# Reading a minibinder interface on a haloacid dehalogenase

Let's begin with a leucine. It sits in a loop of our target, a haloacid dehalogenase from Bacillota, offering a greasy side chain close to a helix bearing arginines and a lysine. Facing it is a helical minibinder of 64 residues. All the structures here are models, and every verdict on binding is a prediction drawn from them, not a measurement.

The target: MRLQSAIFTLGDTLFTPDGAAREGLDKALSLFKMEGVWLGAVTAFSAEDAQKALEKAGLHSYFRFVLTESVALCKADSGTMFERAMKRLHSQKDDTIVFSGSLAAIQNAKDAGFRTVAVQGSAGAADWSTMQQLATQSLAQYSELLADSV

The starting binder: MSDEEIKRLQRLALEKYPPEFAKFVEEKRKEPEYAGKSLEELFELFIDEVPDLMEEFAREYEAQ

Folding the sequences together gives this model.
């Protein structure tokens, strides 16, 4: 199965606690870009804060857009947000996957019909266990995505 | 943002672009799959189809 697009929430989905890109993420996003997969970010952060965070981590150029709540007029972890991001990526739900370290985002994306990747981060053990049960796939680290390409 | 703040922004956006939304509704209702859609449903589609206007709205809202 081949992806057209991937949508990422910000926060611990992408960043270490000190604001750097998570290990393996730069290579994973580079691989997606090389494969022609279109990338979007969604966030509850302000546009300014989101841009600063992505630039600090060296990731901003990978994303075609960063969609905020004030632009999308919906909550950042809602199914509506993911649908709006998908439409900006000119994609369909069967060709789109949502990455998040948030239980609410994984639940809402699944309920809206998206395939999902649960990313291990700051979620507590119970929430992480629930995310693993709900999601299409789960990752402890982004290098797991790269194993198939070697 | 809170749910209440999001609802307020939706109302403000709807009120800011009446001519653009009216044109959008007129054109969409010519398409069979959208002819029966409510104005609320069509506004949801409008948000998706005019990203430049929504970006402009958000910049102006945040500047206040």
């Amino acid at each position: 199965m081949r992806l057209q697009s991937a949508i990422f929430t910000l926060g611990d989905t992408l960043f270490t606690p000190d604001g750097a890109a998570r290990e393996g993420l730069d290579k994973a996003l580079s691989l997606f870009k090389m494969e022609g997969v279109w990338l979007g970010a969604v966030t509850a952060f302000s546009a300014e804060d989101a841009q600063k965070a992505l630039e600090k981590a060296g990731l901003h150029s990978y994303f075609r857009f960063v969609l905020t709540e004030s632009v999308a007029l919906c909550k950042a972890d809602s199914g509506t947000m993911f649908e709006r991001a998908m439409k900006r990526l000119h994609s369909q739900k069967d060709d789109t996957i949502v990455f998040s370290g948030s239980l609410a985002a994984i639940q809402n994306a699944k309920d809206a019909g998206f395939r999902t990747v649960a990313v291990q981060g700051s979620a507590g053990a119970a929430d992480w266990s629930t995310m693993q049960q709900l999601a299409t796939q789960s990752l402890a680290q982004y290098s797991e995505l790269l194993a198939d390409s070697v | 943002m809170s749910d209440e703040e999001i609802k307020r922004l939706q109302r403000l956006a709807l009120e800011k672009y009446p001519p653009e939304f009216a044109k959008f509704v007129e054109e969409k209702r010519k398409e069979p799959e959208y002819a029966g859609k409510s104005l609320e449903e069509l506004f949801e589609l409008f948000i998706d189809e005019v990203p430049d206007l929504m970006e402009e709205f958000a910049r102006e809202y945040e500047a206040q």

That leucine is the target's L73. In the starting model, binder residues I6, L9, Q10, I47 and F57 gather around it. The binder's E44, D48 and E55 pair with the target's basic R84, K87 and R88, while its third helix passes over target S70 and V71. Substitutions are always in the binder, and we build each mutant on the running best and compare it with that design.

## 1. E44W and E62T

Our first mutant, E44W with E62T, ranks far worse. Originally, E44 in helix 2 forms a salt bridge with target R84, and E62 in helix 3 hydrogen-bonds to target S70. Tryptophan has no charge, and threonine has less reach. The mutant cannot be placed reliably on the target, and either substitution could be responsible.

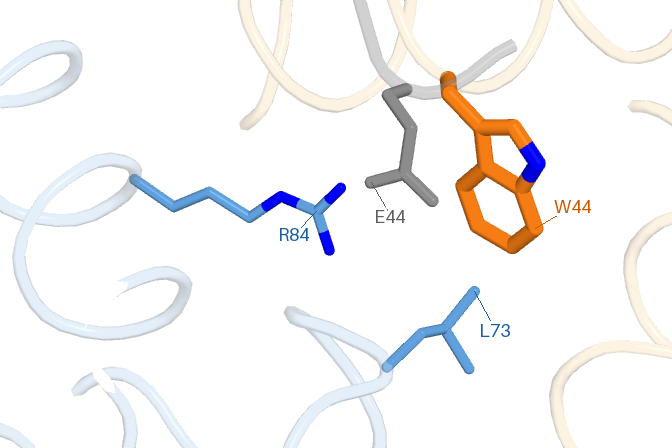
E44W near target L73 and R84, with the old side chain gray, the new one orange and target residues blue. The close-ups each come from a single predicted structure, whose polar contacts are dashed; the discussion ignores those that don't recur across predictions.

## 2. M54F

M54F comes out far behind in the prediction. The flexible methionine in helix 3 rests against target V71, while the phenylalanine mutant has no trustworthy position on the target. A rigid ring may be awkward to accommodate in this particular sequence, but the contacts don't settle the cause.

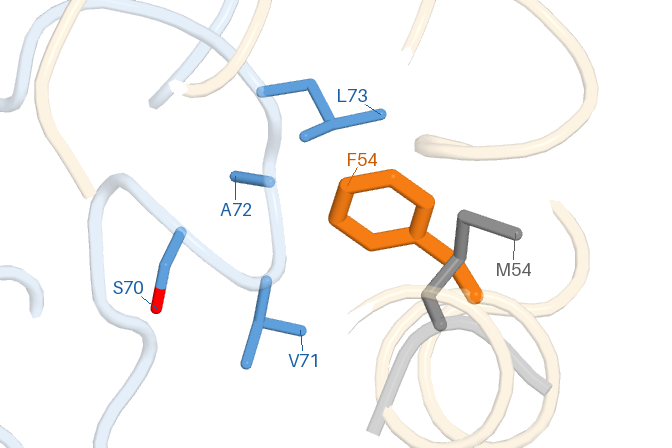
M54F, overlaid on the earlier design's pose, with target S70, V71, A72 and L73.

## 3. E62Y

With E62Y alone, the design ranks far worse. Glutamate's carboxylate is a good hydrogen-bond acceptor for the hydroxyl of target S70. Tyrosine can hydrogen-bond too, but from the end of a bulky ring, so it probably cannot reproduce that geometry. The modelled docking becomes uncertain.

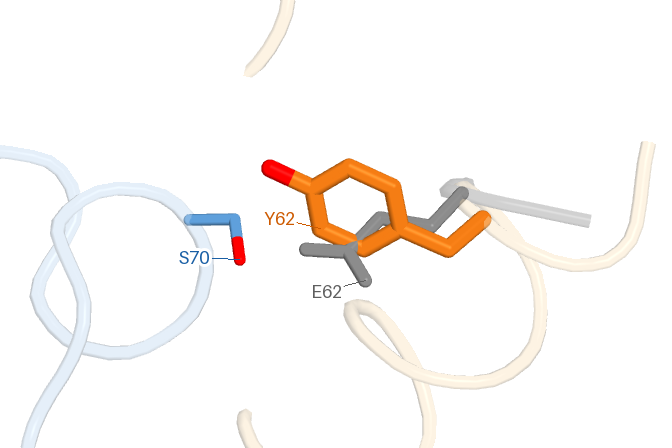
E62Y beside target S70.

## 4. L45Y and A58E

Pairing L45Y with A58E puts the mutant far behind, without a dependable model of the complex. L45 in helix 2 has no lasting target contact, whereas A58 in helix 3 nestles against target S70 and V71. Glutamate could crowd that close approach, though we cannot separate its effect from the tyrosine's.

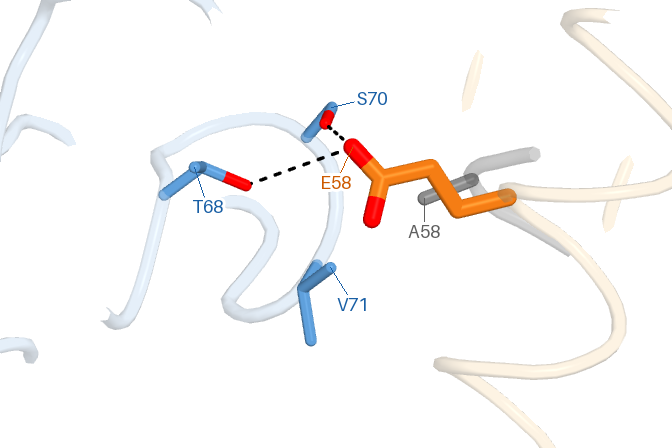
A58E with target T68, S70 and V71.

## 5. L14K

L14K comes out ahead in the prediction and becomes the running best. Neither leucine nor lysine at this helix 1 position holds a steady contact with the target. Elsewhere, binder M1 stops leaning on target S70. These contacts don't explain the gain; lysine may simply suit the binder's own surface better.

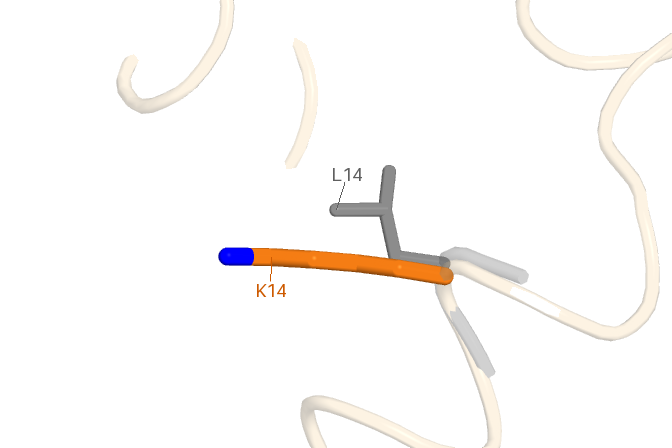
L14K, with no target residue near enough to be drawn.

## 6. E55I

Next is E55I, which ranks far worse. From helix 3, the glutamate lies against target V71 and forms a salt bridge with target R88. Isoleucine could offer a greasy surface to the valine, but no charge to the arginine. Losing that pairing plausibly explains why no clear binding arrangement emerges.

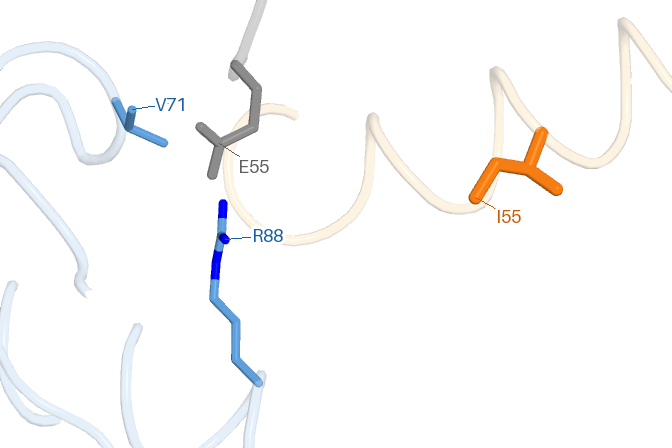
E55I, overlaid on the earlier design's pose, with target V71 and R88.

## 7. F57K

F57K falls far behind the running best in the prediction. The helix 3 phenylalanine lies against target L73, one nonpolar side chain meeting another. Lysine brings a charge that is costly to bury, which might disturb either the interface or the binder's own packing. Where this mutant would sit is unclear.

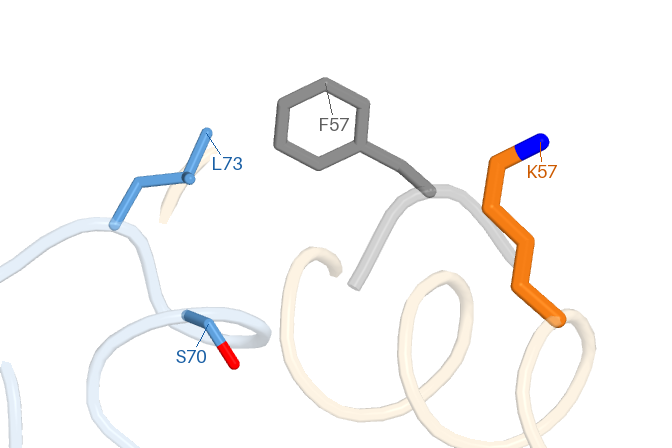
F57K, overlaid on the earlier design's pose, with target S70 and L73.

## 8. D3N and A58R

Together, D3N and A58R rank far worse and leave the docking unresolved. D3 in helix 1 only grazes target K75, while A58 fits closely against target S70 and V71. Both larger replacements for this alanine have now fared badly. That suggests limited room, although each arrives with a second substitution.

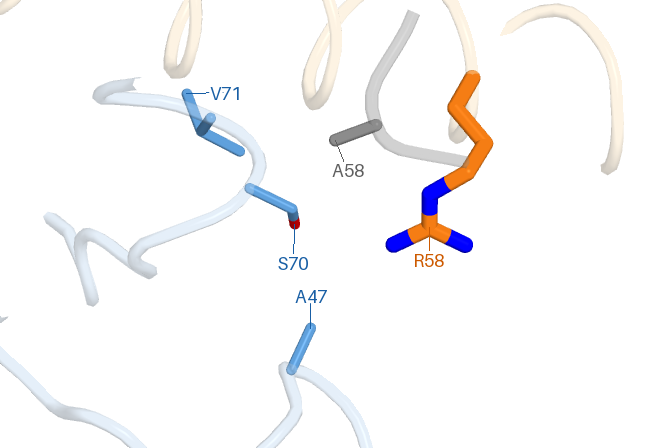
A58R, overlaid on the earlier design's pose, with target A47, S70 and V71.

## 9. F43I and D48Q

The mutant with F43I and D48Q, both in helix 2, comes out far behind. F43 just brushes target L73, but D48 makes salt bridges with target R84 and K87. Neutral glutamine cannot preserve those, and isoleucine might alter the binder's core. Either could explain why the model finds no convincing placement.

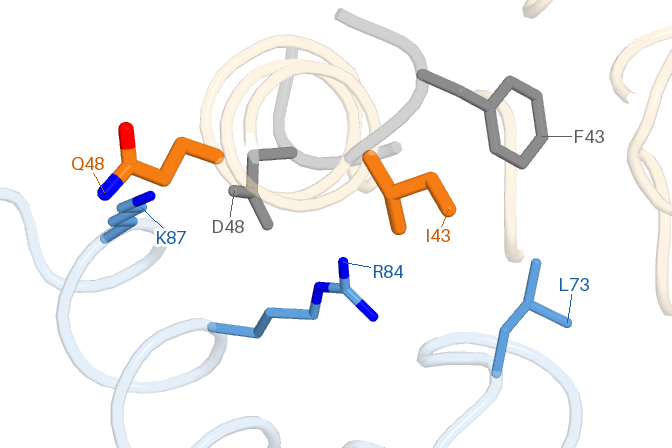
D48Q and F43I, overlaid on the earlier design's pose, with target L73, R84 and K87.

## 10. I47L

I47L ranks far worse. The helix 2 isoleucine fits against target L73 and R84, linking the greasy and charged parts of the site. Leucine has the same atoms but branches farther from the backbone, and with it the predicted complex is unreliable. Shape seems to matter here, beyond simply being hydrophobic.

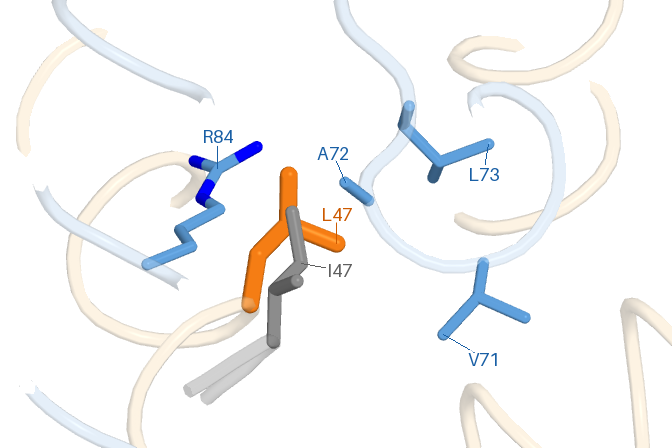
I47L among target V71, A72, L73 and R84.

## 11. Q10R and E49D

Q10R with E49D ranks better, so both are carried into the running best. In helix 1, Q10 hydrogen-bonds to the backbone of target L73. Arginine keeps that bond and also rests along the leucine, despite bringing its positive charge near target R84. Position 49 has no sustained target contact before or after. The arginine's packing may help, but the credit belongs to the pair.

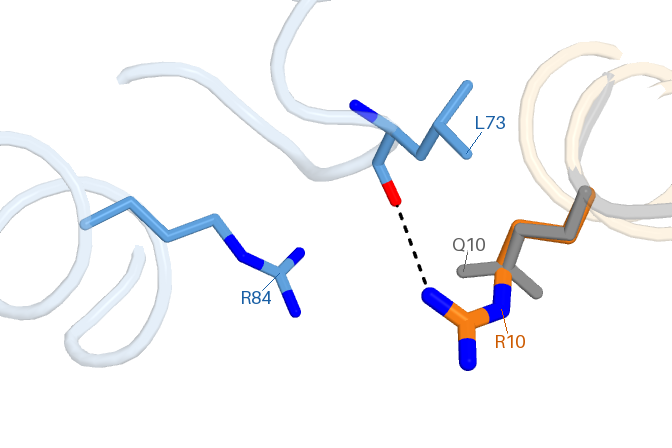
Q10R with target L73 and R84.

## 12. D48Q and F57H

Combining D48Q with F57H leaves the design far behind in the prediction, its position on the target uncertain. The charge that paired with target R84 and K87 is gone, and a more polar ring replaces the phenylalanine that lay against target L73. Both changes could hurt, and this mutant cannot apportion the damage.

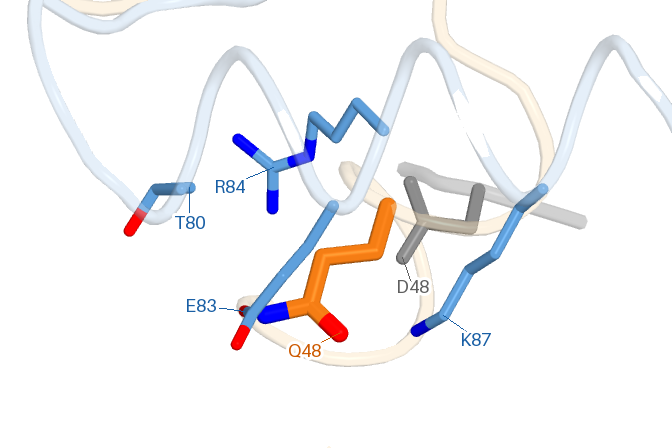
D48Q, overlaid on the earlier design's pose, with target T80, E83, R84 and K87.

## 13. D3E

D3E ranks about level with the running best and is not kept. Aspartate makes only glancing contact with target K75, and the longer glutamate makes no steady contact at all. Binder M1 regains its touch on target S70. These shifts at the interface's edge appear to count for little.

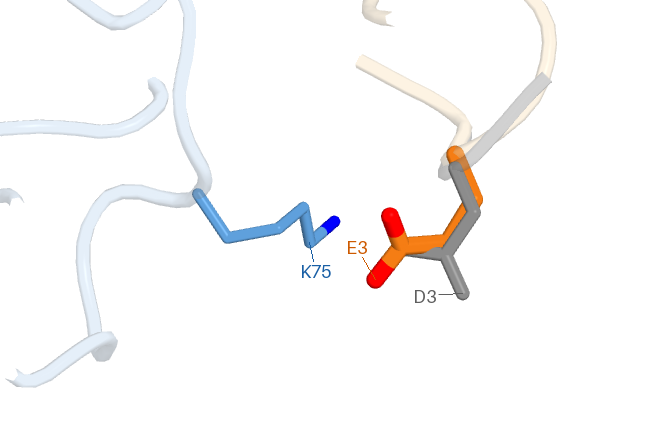
D3E near target K75.

## 14. M54I

For M54I, the ranking is far worse. Methionine in the running best only skims target V71 and L73, while isoleucine presses against both, and binder F57 loses contact with L73. Branching next to the backbone may unsettle the local fit, but the contacts give no firm explanation. Notice that closer contact need not improve a prediction.

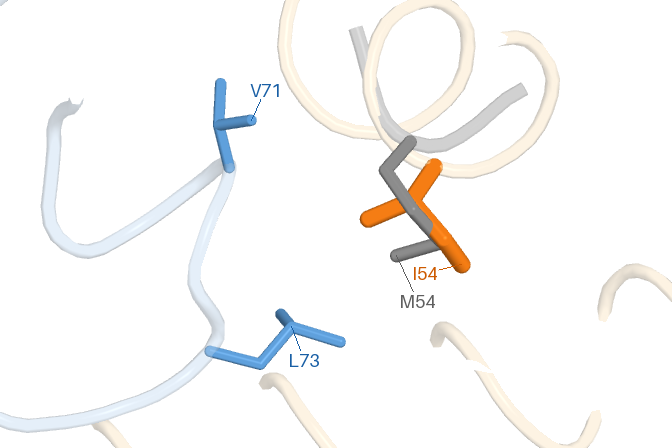
M54I with target V71 and L73.

## 15. D3E and D52E

D3E, now with D52E, comes out neither ahead nor behind, and the running best stands. This time E3 settles against target K75, which the aspartate only brushed. Position 52 in helix 3 has no regular target contact with either acid. Touching K75 from position 3 seems to add little.

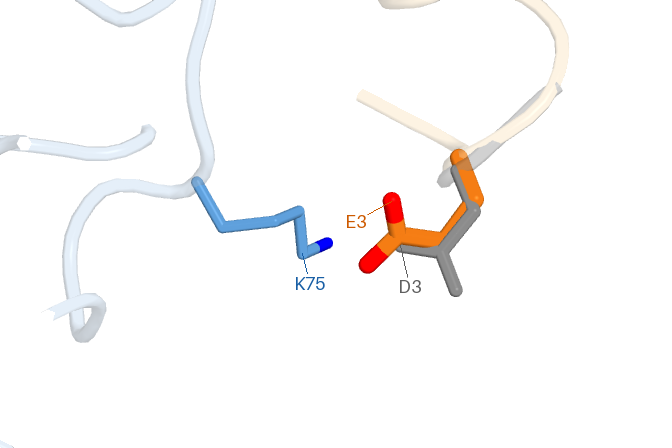
D3E beside target K75.

## 16. L9Q

With L9Q, the mutant comes out far behind. This helix 1 leucine lies against target S70 in the running best, and also meets target L73 in the starting model. Glutamine is similar in size but polar, so it probably serves this nonpolar cluster poorly. No reliable docking remains.

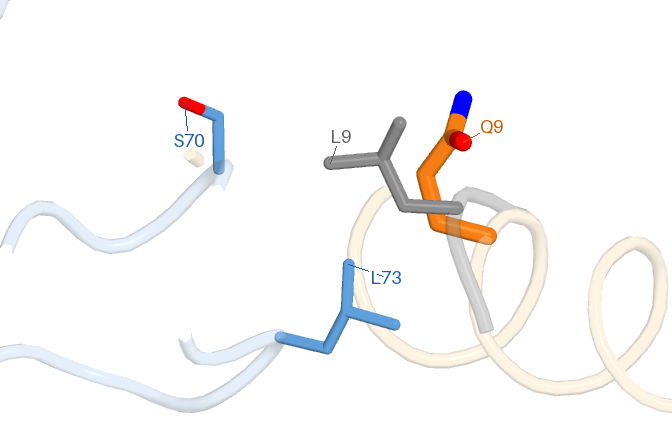
L9Q with target S70 and L73.

## 17. D48W

D48W ranks far worse and yields no credible model of the complex. Aspartate sits against target R84 and K87 and pairs with their charges, whereas tryptophan is bulky and neutral. Here position 48 changes alone, and the result agrees with both D48Q mutants in suggesting that its negative charge matters.

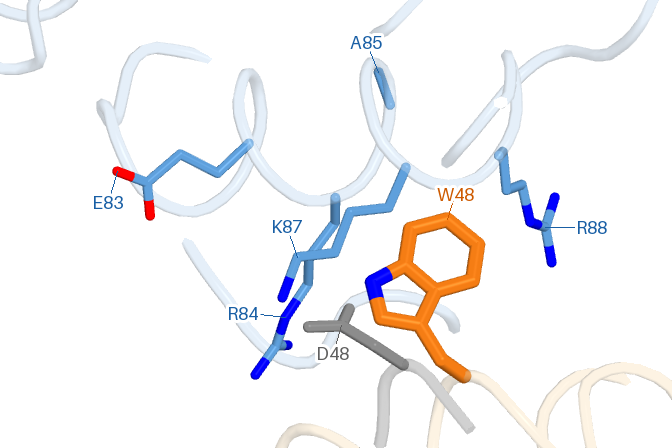
D48W, with target E83, R84, A85, K87 and R88.

## 18. E44P

E44P lands far behind in the prediction. Glutamate engages target R84 through a salt bridge and a hydrogen bond involving the backbone; proline scarcely reaches it. Binder F57 also slips off target L73. As with the earlier tryptophan, the charge is lost, and proline may distort helix 2 as well.

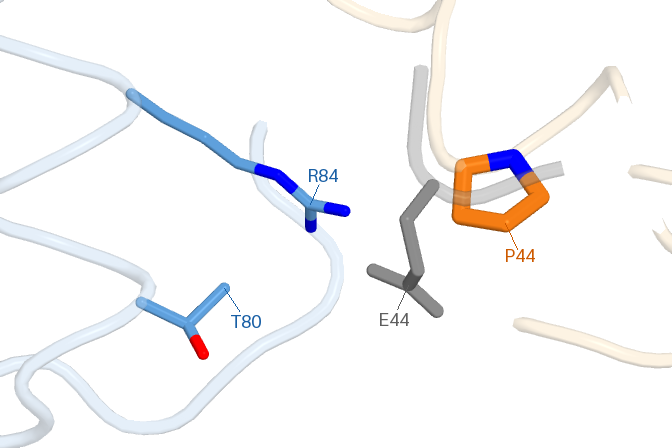
E44P with target T80 and R84.

## 19. P18S and M54F

P18S with M54F ranks better and becomes the running best. Position 18 in helix 1 has no steady target contact either way. Where M54 skimmed target V71 and L73, F54 rests on L73. Binder F57 leaves that leucine, and binder M1 returns to target S70.

Recall that M54F alone ranked far worse in the starting design. It now has P18S, L14K, Q10R and E49D around it, so its effect apparently depends on context. Replacing the proline may help the binder accommodate the ring, but no mutant isolates that effect.

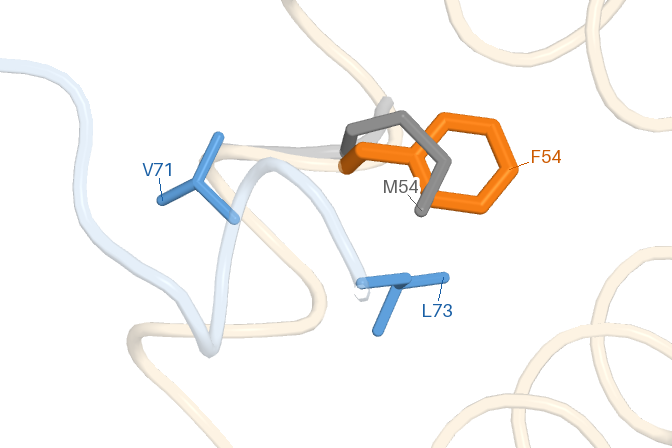
M54F with target V71 and L73.

## The resulting design and what the site asks for

The overall best carries Q10R, L14K, P18S, E49D and M54F. It ranks far better than the start, and its interface is predicted with confidence.

Its sequence: MSDEEIKRLRRLAKEKYSPEFAKFVEEKRKEPEYAGKSLEELFELFIDDVPDLFEEFAREYEAQ

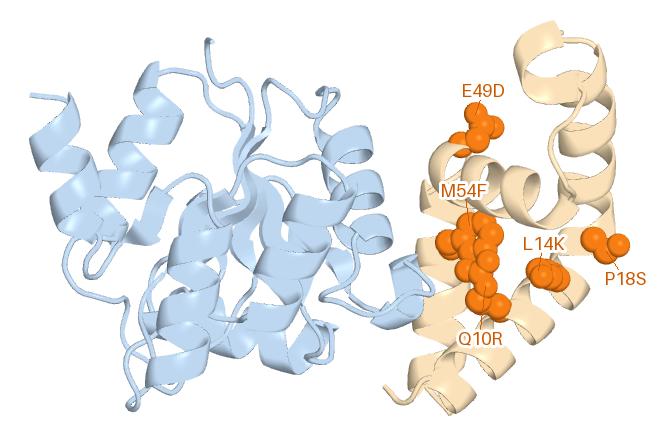
The final complex, with the target pale blue, the binder pale orange and side chains that differ from the start shown as orange spheres.

So what do the predictions favor? First, a nonpolar cradle for target L73, made of binder I6, L9, I47 and, in this sequence context, F54. Binder R10 adds packing and a hydrogen bond to that leucine's backbone. Keep F57 too: it no longer touches L73, but both mutants with a polar replacement rank far worse.

Second, they favor acids facing the target's basic helix: binder E44 for R84, D48 for R84 and K87, and E55 for R88. At the other side of the site, they favor a small residue at binder position 58 against target S70 and V71, and glutamate at 62 to bond with S70. Binder M1 hydrogen-bonds to target E69 and K75 through backbone atoms, though, like I6, it is never varied.

The predictions argue against neutralizing those acids, making position 9 polar, or assuming that hydrophobic side chains are interchangeable, as I47L and M54I show. Favor the shapes that fit around the leucine, and keep the charges that meet the helix beside it.